Mutating a nanobody against a bacterial thioredoxin-like protein

The target was a thioredoxin-like fold domain-containing protein from bacteria.

Target sequence: MPRNPQFEGSVHAPEFPRDSVWLNTAKPISIRELEGKIVLLDFWTYCCINCLHVLPELKTLERKYREELVVLGVHSGKFTTEKETASIASAIDRYEIEHPVINDHDFQVWQSCGIRAWPSFTLNNPMGRIVGTHSGEGI

Starting nanobody, numbered sequentially rather than by an antibody scheme: QVQLQESGGGLVQAGGSLRLSCAASGSTIGDGYAGWYRQAPGKQRELVAVIYGDKPYYADSVKGRFTISRDNAKNTVYLQMDSLRPEDTAVYYCNAYDSSYPTKKYWGQGTQVTVSS

A model of the two together, with the target as the first chain:
């Protein structure tokens, strides 16, 4: 079959900021460590109703593609209180989120990925290259 | 796999102090995310404090009264609770992650804290 250039990706995903706070994991997650996996970044904020509507779909995908797919939450807080790590931890517990979450309080990951709205998603191929971005519900 | 055991709960008068321990066995919990949560009868479980590395974060209701800390040599996370109030009455749970399975969350079985007025 001919190669599809969209699935090869043209831009390698940037690494997460080095001093970031991570929730739901024993250690920080690096893009390099995830080579060989499909990586879905979920850009959310916990006061966003549409972002919360996506969570059941993410749980379904994580269970179905447990060996192939890694989901990471990027919490880019809309309001000042949403930027606080304790508030994010409370939301993670309330909504039973199981995947790792990075606190993107200064929007570094958001800007690096060209995100403009909540919810948004980026998809990385197994070589760590960005192959897609989607805004809105329905993944 | 890691197993977590809370201890240090009990009955205490308002204004008193307790120190909770979350001892991990079977594996290590490392420098990652760990936390203390509580659930009072008839209420949803709520965050009390979390720690990531050596950086603590607190719910507003406990700031200035509670201190979360970790001792990696003892594989243990602590919650020092000072100036206790009746509304702090709850079952307290810890969670942490296993350093060998860094995305799998583990919970303890809980320890009761009762603060009498």
């Amino acid at each position: 079959m001919p190669r599809n250039p969209q699935f090869e990706g043209s831009v390698h995903a940037p690494e997460f900021p080095r001093d970031s706070v991570w929730l739901n994991t024993a250690k920080p997650i690096s893009i390099r460590e995830l080579e060989g996996k499909i990586v879905l970044l979920d850009f959310w904020t916990y006061c966003c109703i549409n972002c919360l509507h996506v969570l059941p779909e993410l749980k379904t995908l994580e269970r179905k593609y447990r060996e192939e797919l890694v989901v990471l939450g990027v919490h880019s807080g809309k309001f000042t209180t949403e930027k606080e790590t304790a508030s994010i931890a409370s939301a993670i517990d309330r909504y039973e989120i199981e995947h790792p979450v990075i606190n993107d309080h200064d929007f570094q990951v958001w800007q690096s990925c060209g995100i403009r709205a909540w919810p948004s998603f980026t998809l990385n191929n197994p070589m760590g290259r960005i192959v897609g971005t989607h805004s809105g519900e329905g993944i | 796999q890691v197993q977590l055991q809370e201890s240090g709960g009990g009955l205490v008068q308002a204004g008193g102090s307790l120190r909770l321990s979350c001892a991990a066995s079977g594996s290590t919990i490392g420098d990652g995310y760990a936390g203390w949560y509580r659930q009072a009868p008839g209420k949803q479980r709520e965050l009390v404090a979390v720690i990531y590395g050596d950086k603590p974060y607190y719910a507003d209701s406990v700031k200035g009264r509670f201190t979360i800390s970790r001792d990696n040599a003892k594989n243990t996370v602590y919650l020092q609770m000072d100036s206790l109030r009746p509304e702090d009455t709850a079952v307290y749970y810890c969670n942490a992650y296993d350093s060998s399975y860094p995305t799998k969350k583990y919970w303890g079985q809980g320890t009761q804290v009762t603060v009498s007025s």

All structures and binding changes described here were a model's predictions, not measurements.

1. The first trial made the mutation D31I in the nanobody's CDR1, where the aspartate only grazed target A26. The variant ranked lower than the starting sequence, which remained the working design. I31 formed a hydrogen bond from its backbone to that of target A26, so the contacts did not explain the decline. Leaving a hydrophobic side chain facing water may have carried a cost.

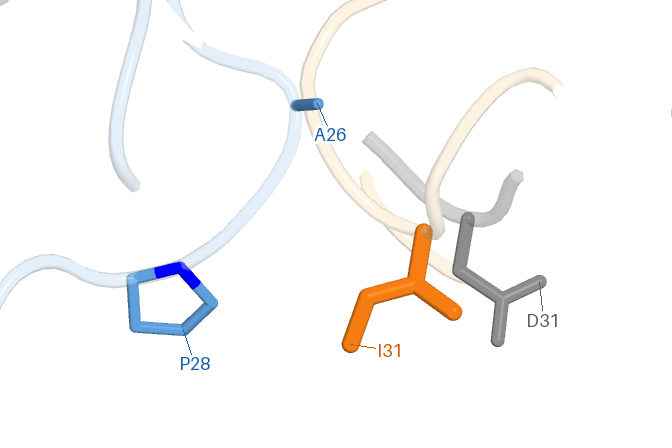
D31I is shown with the old side chain in gray, the new one in orange, and target A26 and P28 in blue. Here and below, any dashes link polar atoms that lie close in one sampled model; the discussion ignores those that don't recur across predictions.

2. Next came G32E, at a CDR1 glycine that shared a backbone hydrogen bond with target A26. Predicted affinity decreased sharply, and the glycine stayed. The variant could not be placed reliably on the target. Where two backbones approach this closely, there may be little room for a side chain, or the loop may need a conformation that only glycine adopts easily.

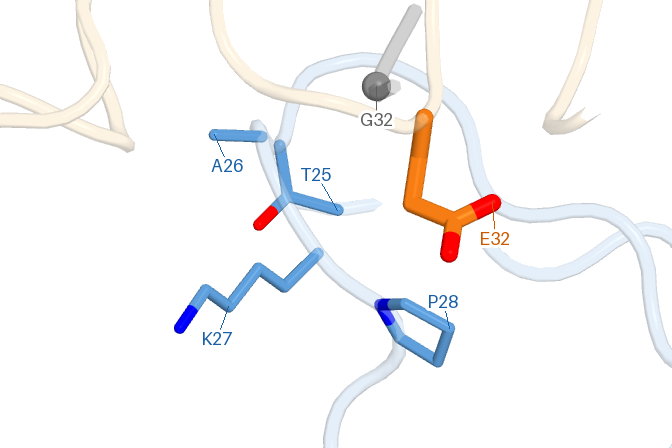
G32E is shown beside target T25, A26, K27 and P28.

3. Y33G changed a CDR1 tyrosine that lay against target L23 and A89 and made a main-chain hydrogen bond with target T25. It scored far below the working design and was dropped. No dependable binding arrangement emerged. Glycine can still make backbone hydrogen bonds, so the likelier causes were the missing aromatic surface and a floppier chain.

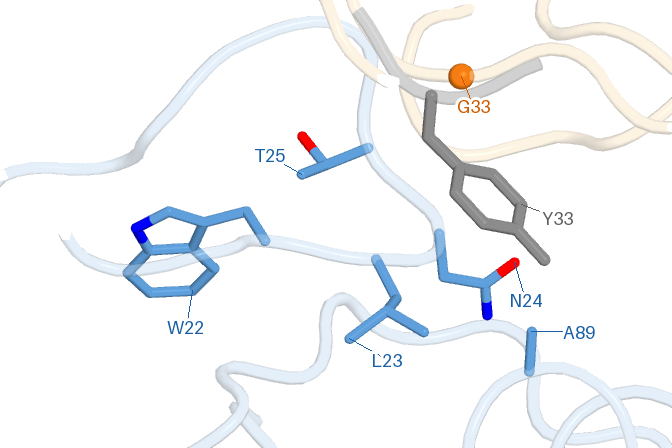
Y33G appears with target W22, L23, N24, T25 and A89.

4. In CDR2, Y52K replaced a tyrosine resting on target V21 and W22. The predicted effect was strongly negative, and the working design kept Y52. The modelled complex was too uncertain for its contacts to be read. One possibility was that lysine itself was unwelcome, since it would bring a positive charge beside a hydrophobic patch and into the neighborhood of target K27.

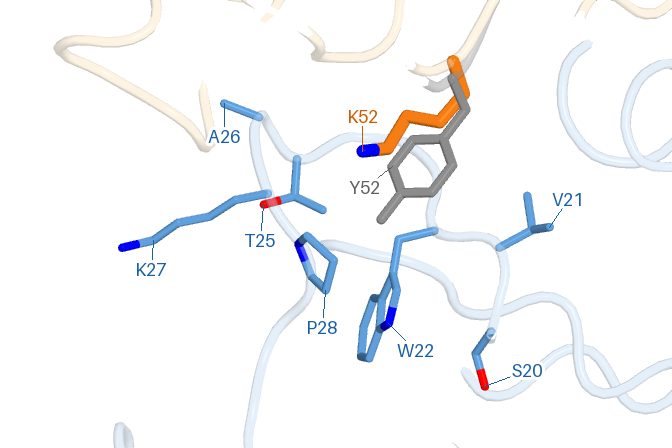
Y52K is drawn among target residues including V21, W22 and K27.

5. P102Y altered a CDR3 proline that touched target A26 and K27, while its backbone hydrogen-bonded to target T25 and A26. This variant ranked far lower and was set aside. Its position on the target was unresolved. Proline's rigid ring probably shaped the loop for those hydrogen bonds, a job that a bulkier residue with a freer backbone would do poorly.

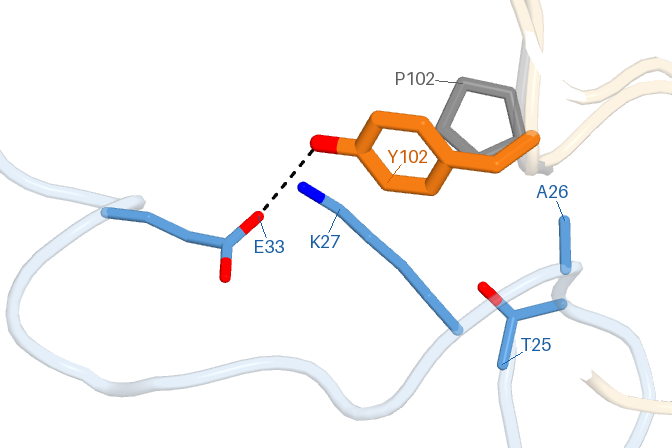
P102Y is shown near target T25, A26, K27 and E33.

6. With G32P, the trial returned to the CDR1 glycine whose backbone bonded to target A26. The mutation was expected to reduce affinity greatly and was not kept. It gave no trustworthy complex. Proline lacks a backbone NH and tightly restricts the chain's angles. That two residues as different as glutamate and proline fared alike suggested a need for glycine's small size or conformational freedom.

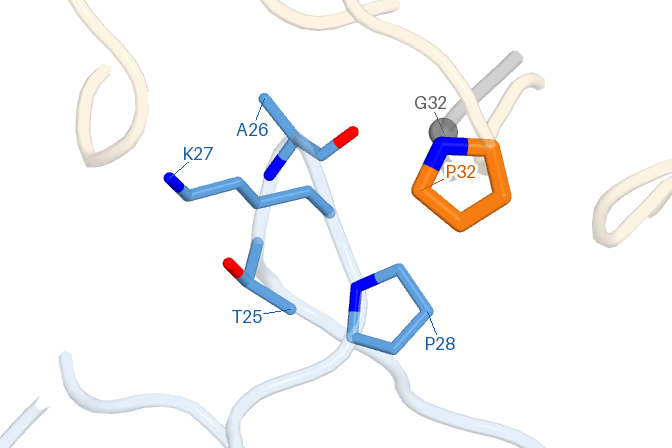
G32P appears alongside the target stretch from T25 to P28.

7. K104R exchanged one positive residue for another at a CDR3 position with no consistent target contact. Predicted affinity increased, and the variant became the working design. The arginine had no regular partner on the target either, leaving the gain unexplained by contacts. Its broader, flatter charged group may have influenced the loop's conformation.

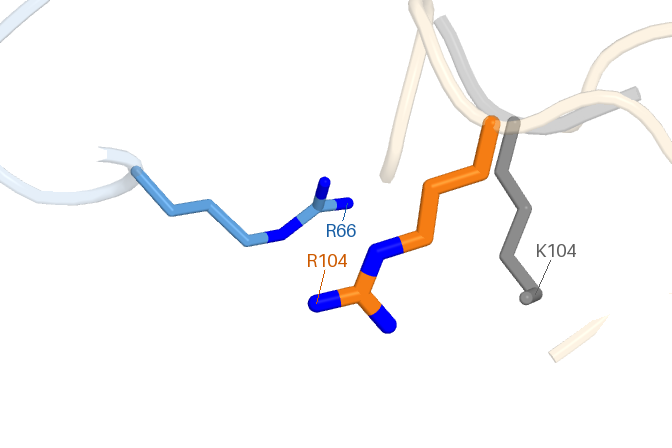
K104R is drawn with target R66.

8. On the design carrying K104R, S99V replaced a CDR3 serine that lightly brushed target A26. It scored above the working design and was carried forward. Valine made similarly faint contact with A26, and nanobody P102 ceased to pack against that residue, so added contact could not account for the improvement. The branched side chain might instead have steadied CDR3 in a favorable shape.

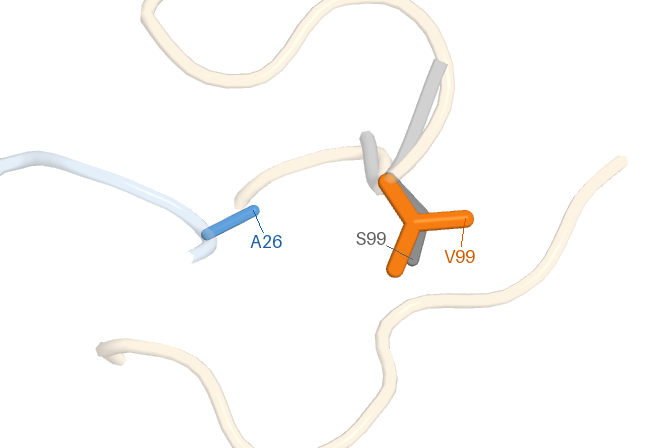
S99V is shown next to target A26.

9. Y97D changed a CDR3 tyrosine that hydrogen-bonded to target N24 and lay along N24, T25 and A26. The predicted effect was negative and large, so the working design kept only K104R+S99V. The prediction did not settle on a credible binding mode. Aspartate probably could not cover the surface that the ring had covered, and its charge would be costly to shield from water.

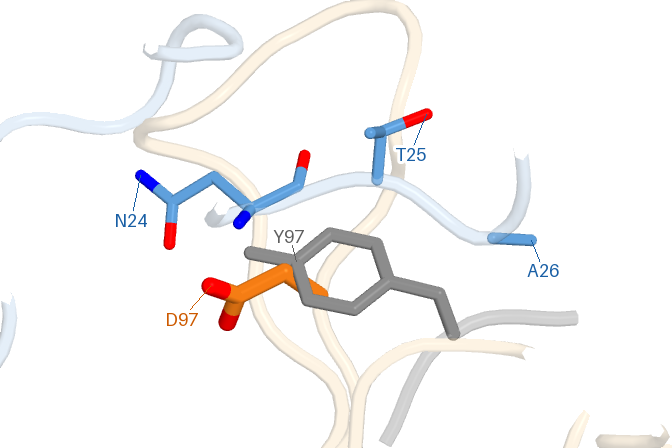
Y97D is laid onto the earlier design's pose, with target N24, T25 and A26.

10. V50T was made at a CDR2 valine in contact with target A89. Predicted affinity decreased steeply, and valine was retained. There was no reliable complex to inspect. Threonine has nearly the shape of valine but carries a hydroxyl in place of a methyl group, which pointed to polarity as the problem. The methyl side chain of target A89 would offer that hydroxyl no hydrogen-bonding partner.

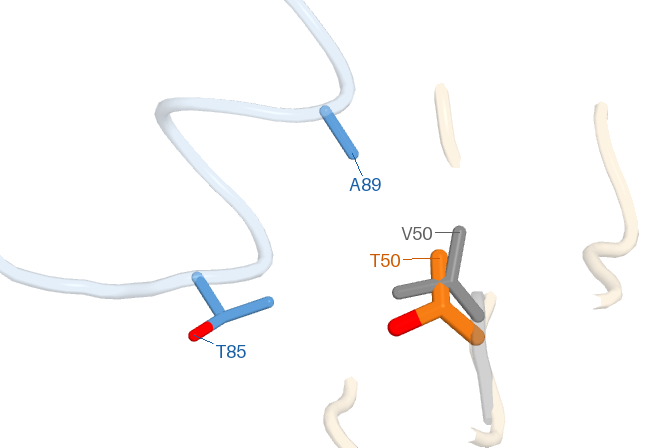
V50T appears with target T85 and A89.

11. Y97F removed the hydroxyl from the CDR3 tyrosine that bonded to target N24 and covered N24 through A26. The variant ranked higher, making K104R+S99V+Y97F the working design. Phenylalanine lost the hydrogen bond but still lay against all three target residues. Taken with Y97D, this suggested that the ring was the useful part. The hydroxyl's bond may not have repaid the cost of pulling it away from water.

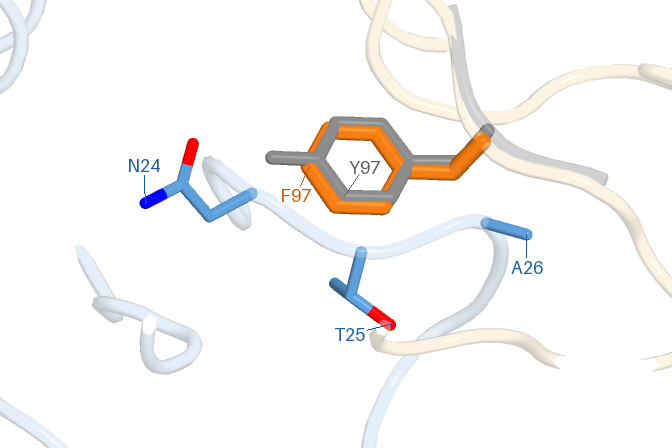
Y97F is shown against target N24, T25 and A26.

12. Y57V replaced a CDR2 tyrosine that spanned target V21, T85 and A86. It scored far below the working design and was discarded. Valine still met T85 and A86 but no longer reached V21, and nanobody V50 lost its contact with target A89. The short, nonpolar side chain apparently gave up this packing without supplying any interaction in return.

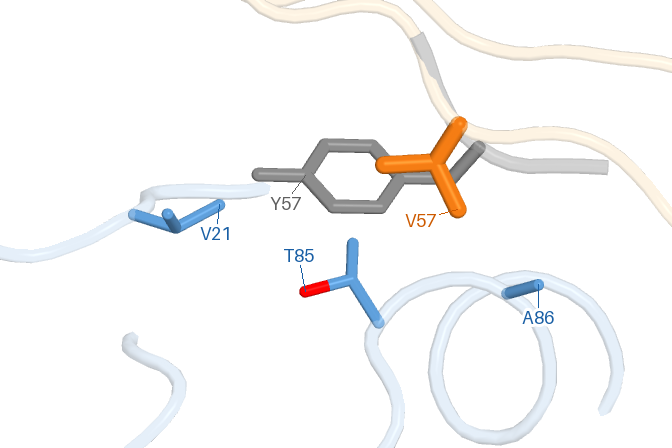
Y57V is drawn beside target V21, T85 and A86.

13. Y57N put asparagine in place of the same tyrosine, with its contacts to target V21, T85 and A86. Predicted affinity was essentially unchanged, and Y57 stayed in the working design. Like valine, asparagine kept touching T85 and A86, lost V21 and cost nanobody V50 its contact with target A89. Nanobody Y33 also lost a contact with target N24. However, N57 hydrogen-bonded to target E84 and to the backbone of T85 and A86. Elsewhere, nanobody V50 met target T85, and nanobody K55 bonded to the backbone of target D19. These new, mostly polar interactions plausibly offset the lost packing.

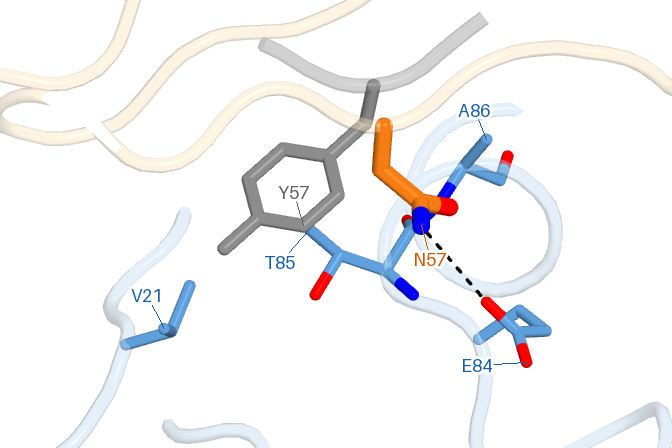
Y57N is shown with target V21, E84, T85 and A86.

14. Y33R revisited the CDR1 tyrosine, which in the working design now rested against target L23 and N24 and kept its backbone bond to target T25. The mutation was expected to reduce affinity severely and was left out. Where the variant would sit was unclear. Since neither glycine nor the long, charged arginine could substitute, the site seemed to favor a flat, uncharged ring against the target's leucine.

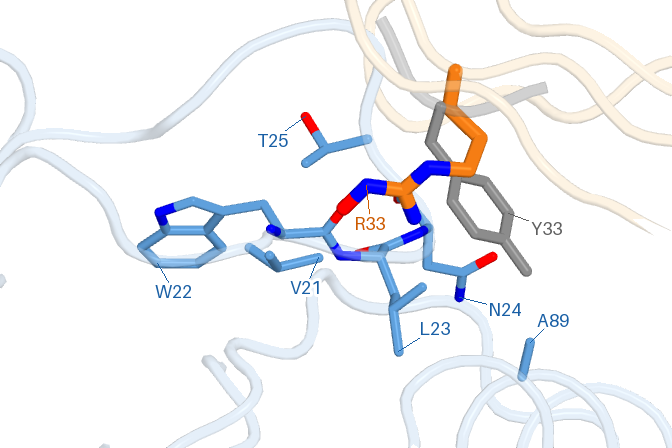
Y33R appears among target residues including L23, N24, T25 and A89.

15. Y52T shortened the CDR2 side chain that lay over target V21 and W22. The variant ranked about level with the working design, which was left as it was. Threonine only skimmed those two residues, and nanobody P102 lost contact with target K27. The tyrosine's packing therefore seemed to contribute less than its place in the interface had implied.

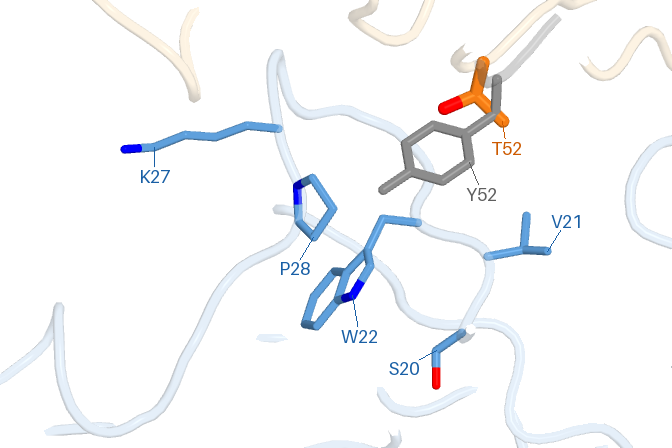
Y52T is drawn with target S20, V21, W22, K27 and P28.

16. Y52A cut that same side chain, in contact with target V21 and W22, down to a methyl group. The predicted effect was roughly neutral, and the mutation was not adopted. Alanine made only marginal contact with the pair, and nanobody P102 again parted from target K27. With two small, uncharged residues tolerated, the earlier Y52K result more likely reflected lysine's charge or length than the missing ring, although that trial preceded the CDR3 changes.

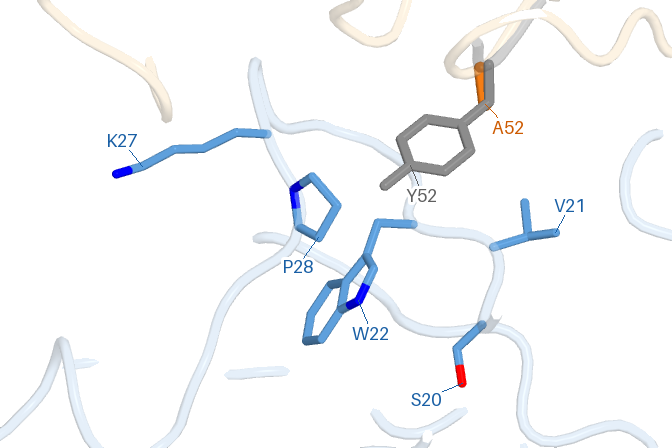
Y52A is shown near target S20, V21, W22, K27 and P28.

17. T103L changed a CDR3 threonine that sat against target P100. Predicted affinity decreased, so the working design kept threonine. Leucine touched the same proline, and the contacts gave no clear reason for the loss. The larger side chain may have fitted less comfortably, or threonine may have supported the loop's shape better.

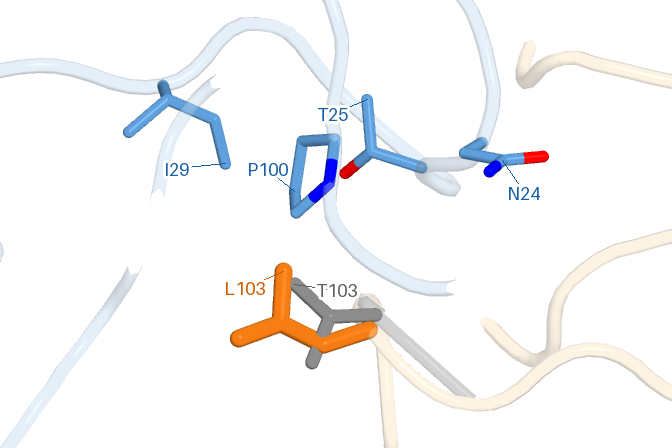
T103L appears with target N24, T25, I29 and P100.

The best design overall carried K104R+S99V+Y97F. It ranked far higher than the starting nanobody, and its interface was predicted with confidence. All three mutations lay in CDR3, and each improved the prediction when added, yet none created a new steady contact with the target.

Final sequence: QVQLQESGGGLVQAGGSLRLSCAASGSTIGDGYAGWYRQAPGKQRELVAVIYGDKPYYADSVKGRFTISRDNAKNTVYLQMDSLRPEDTAVYYCNAFDVSYPTRKYWGQGTQVTVSS

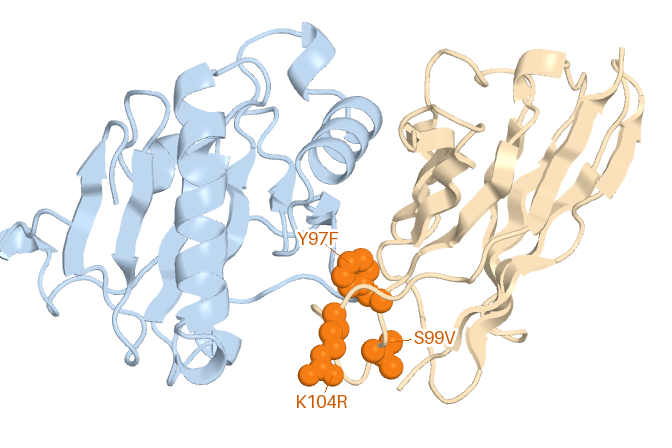
The whole final complex is shown with the target in pale blue, the nanobody in pale orange and the side chains changed by K104R+S99V+Y97F as orange spheres.

The predictions favored a binder that held the target stretch from L23 to K27 with aromatic rings and backbone hydrogen bonds. On the nanobody, that meant tyrosine at 33, phenylalanine in preference to tyrosine at 97, and proline at 102, with glycine at 32 probably serving loop geometry. Nanobody K105 added a hydrogen bond to target N24, and threonine was preferred to leucine at 103, against target P100. Valine at 99 and arginine at 104 were favored despite little or no direct contact.

Along the target's helix, the predictions favored nonpolar valine at nanobody position 50, against target A89. Position 57 could hold either a tyrosine reaching across to target V21 or an asparagine hydrogen-bonding around target E84 to A86. The nanobody framework also took part, with L47 against target A86, A89 and S90, Y37 against target D93, and R45 in a salt bridge with that aspartate, though these residues and K105 were never varied.

The changes to avoid, by these predictions, were replacing the nanobody's G32 or P102, stripping the ring from 33 or 97, and introducing the charged residues tried at 33, 52 and 97. Threonine at 50, valine at 57 and, less severely, isoleucine at 31 were also disfavored. Position 52 could shrink at little predicted cost when the replacement was small and uncharged.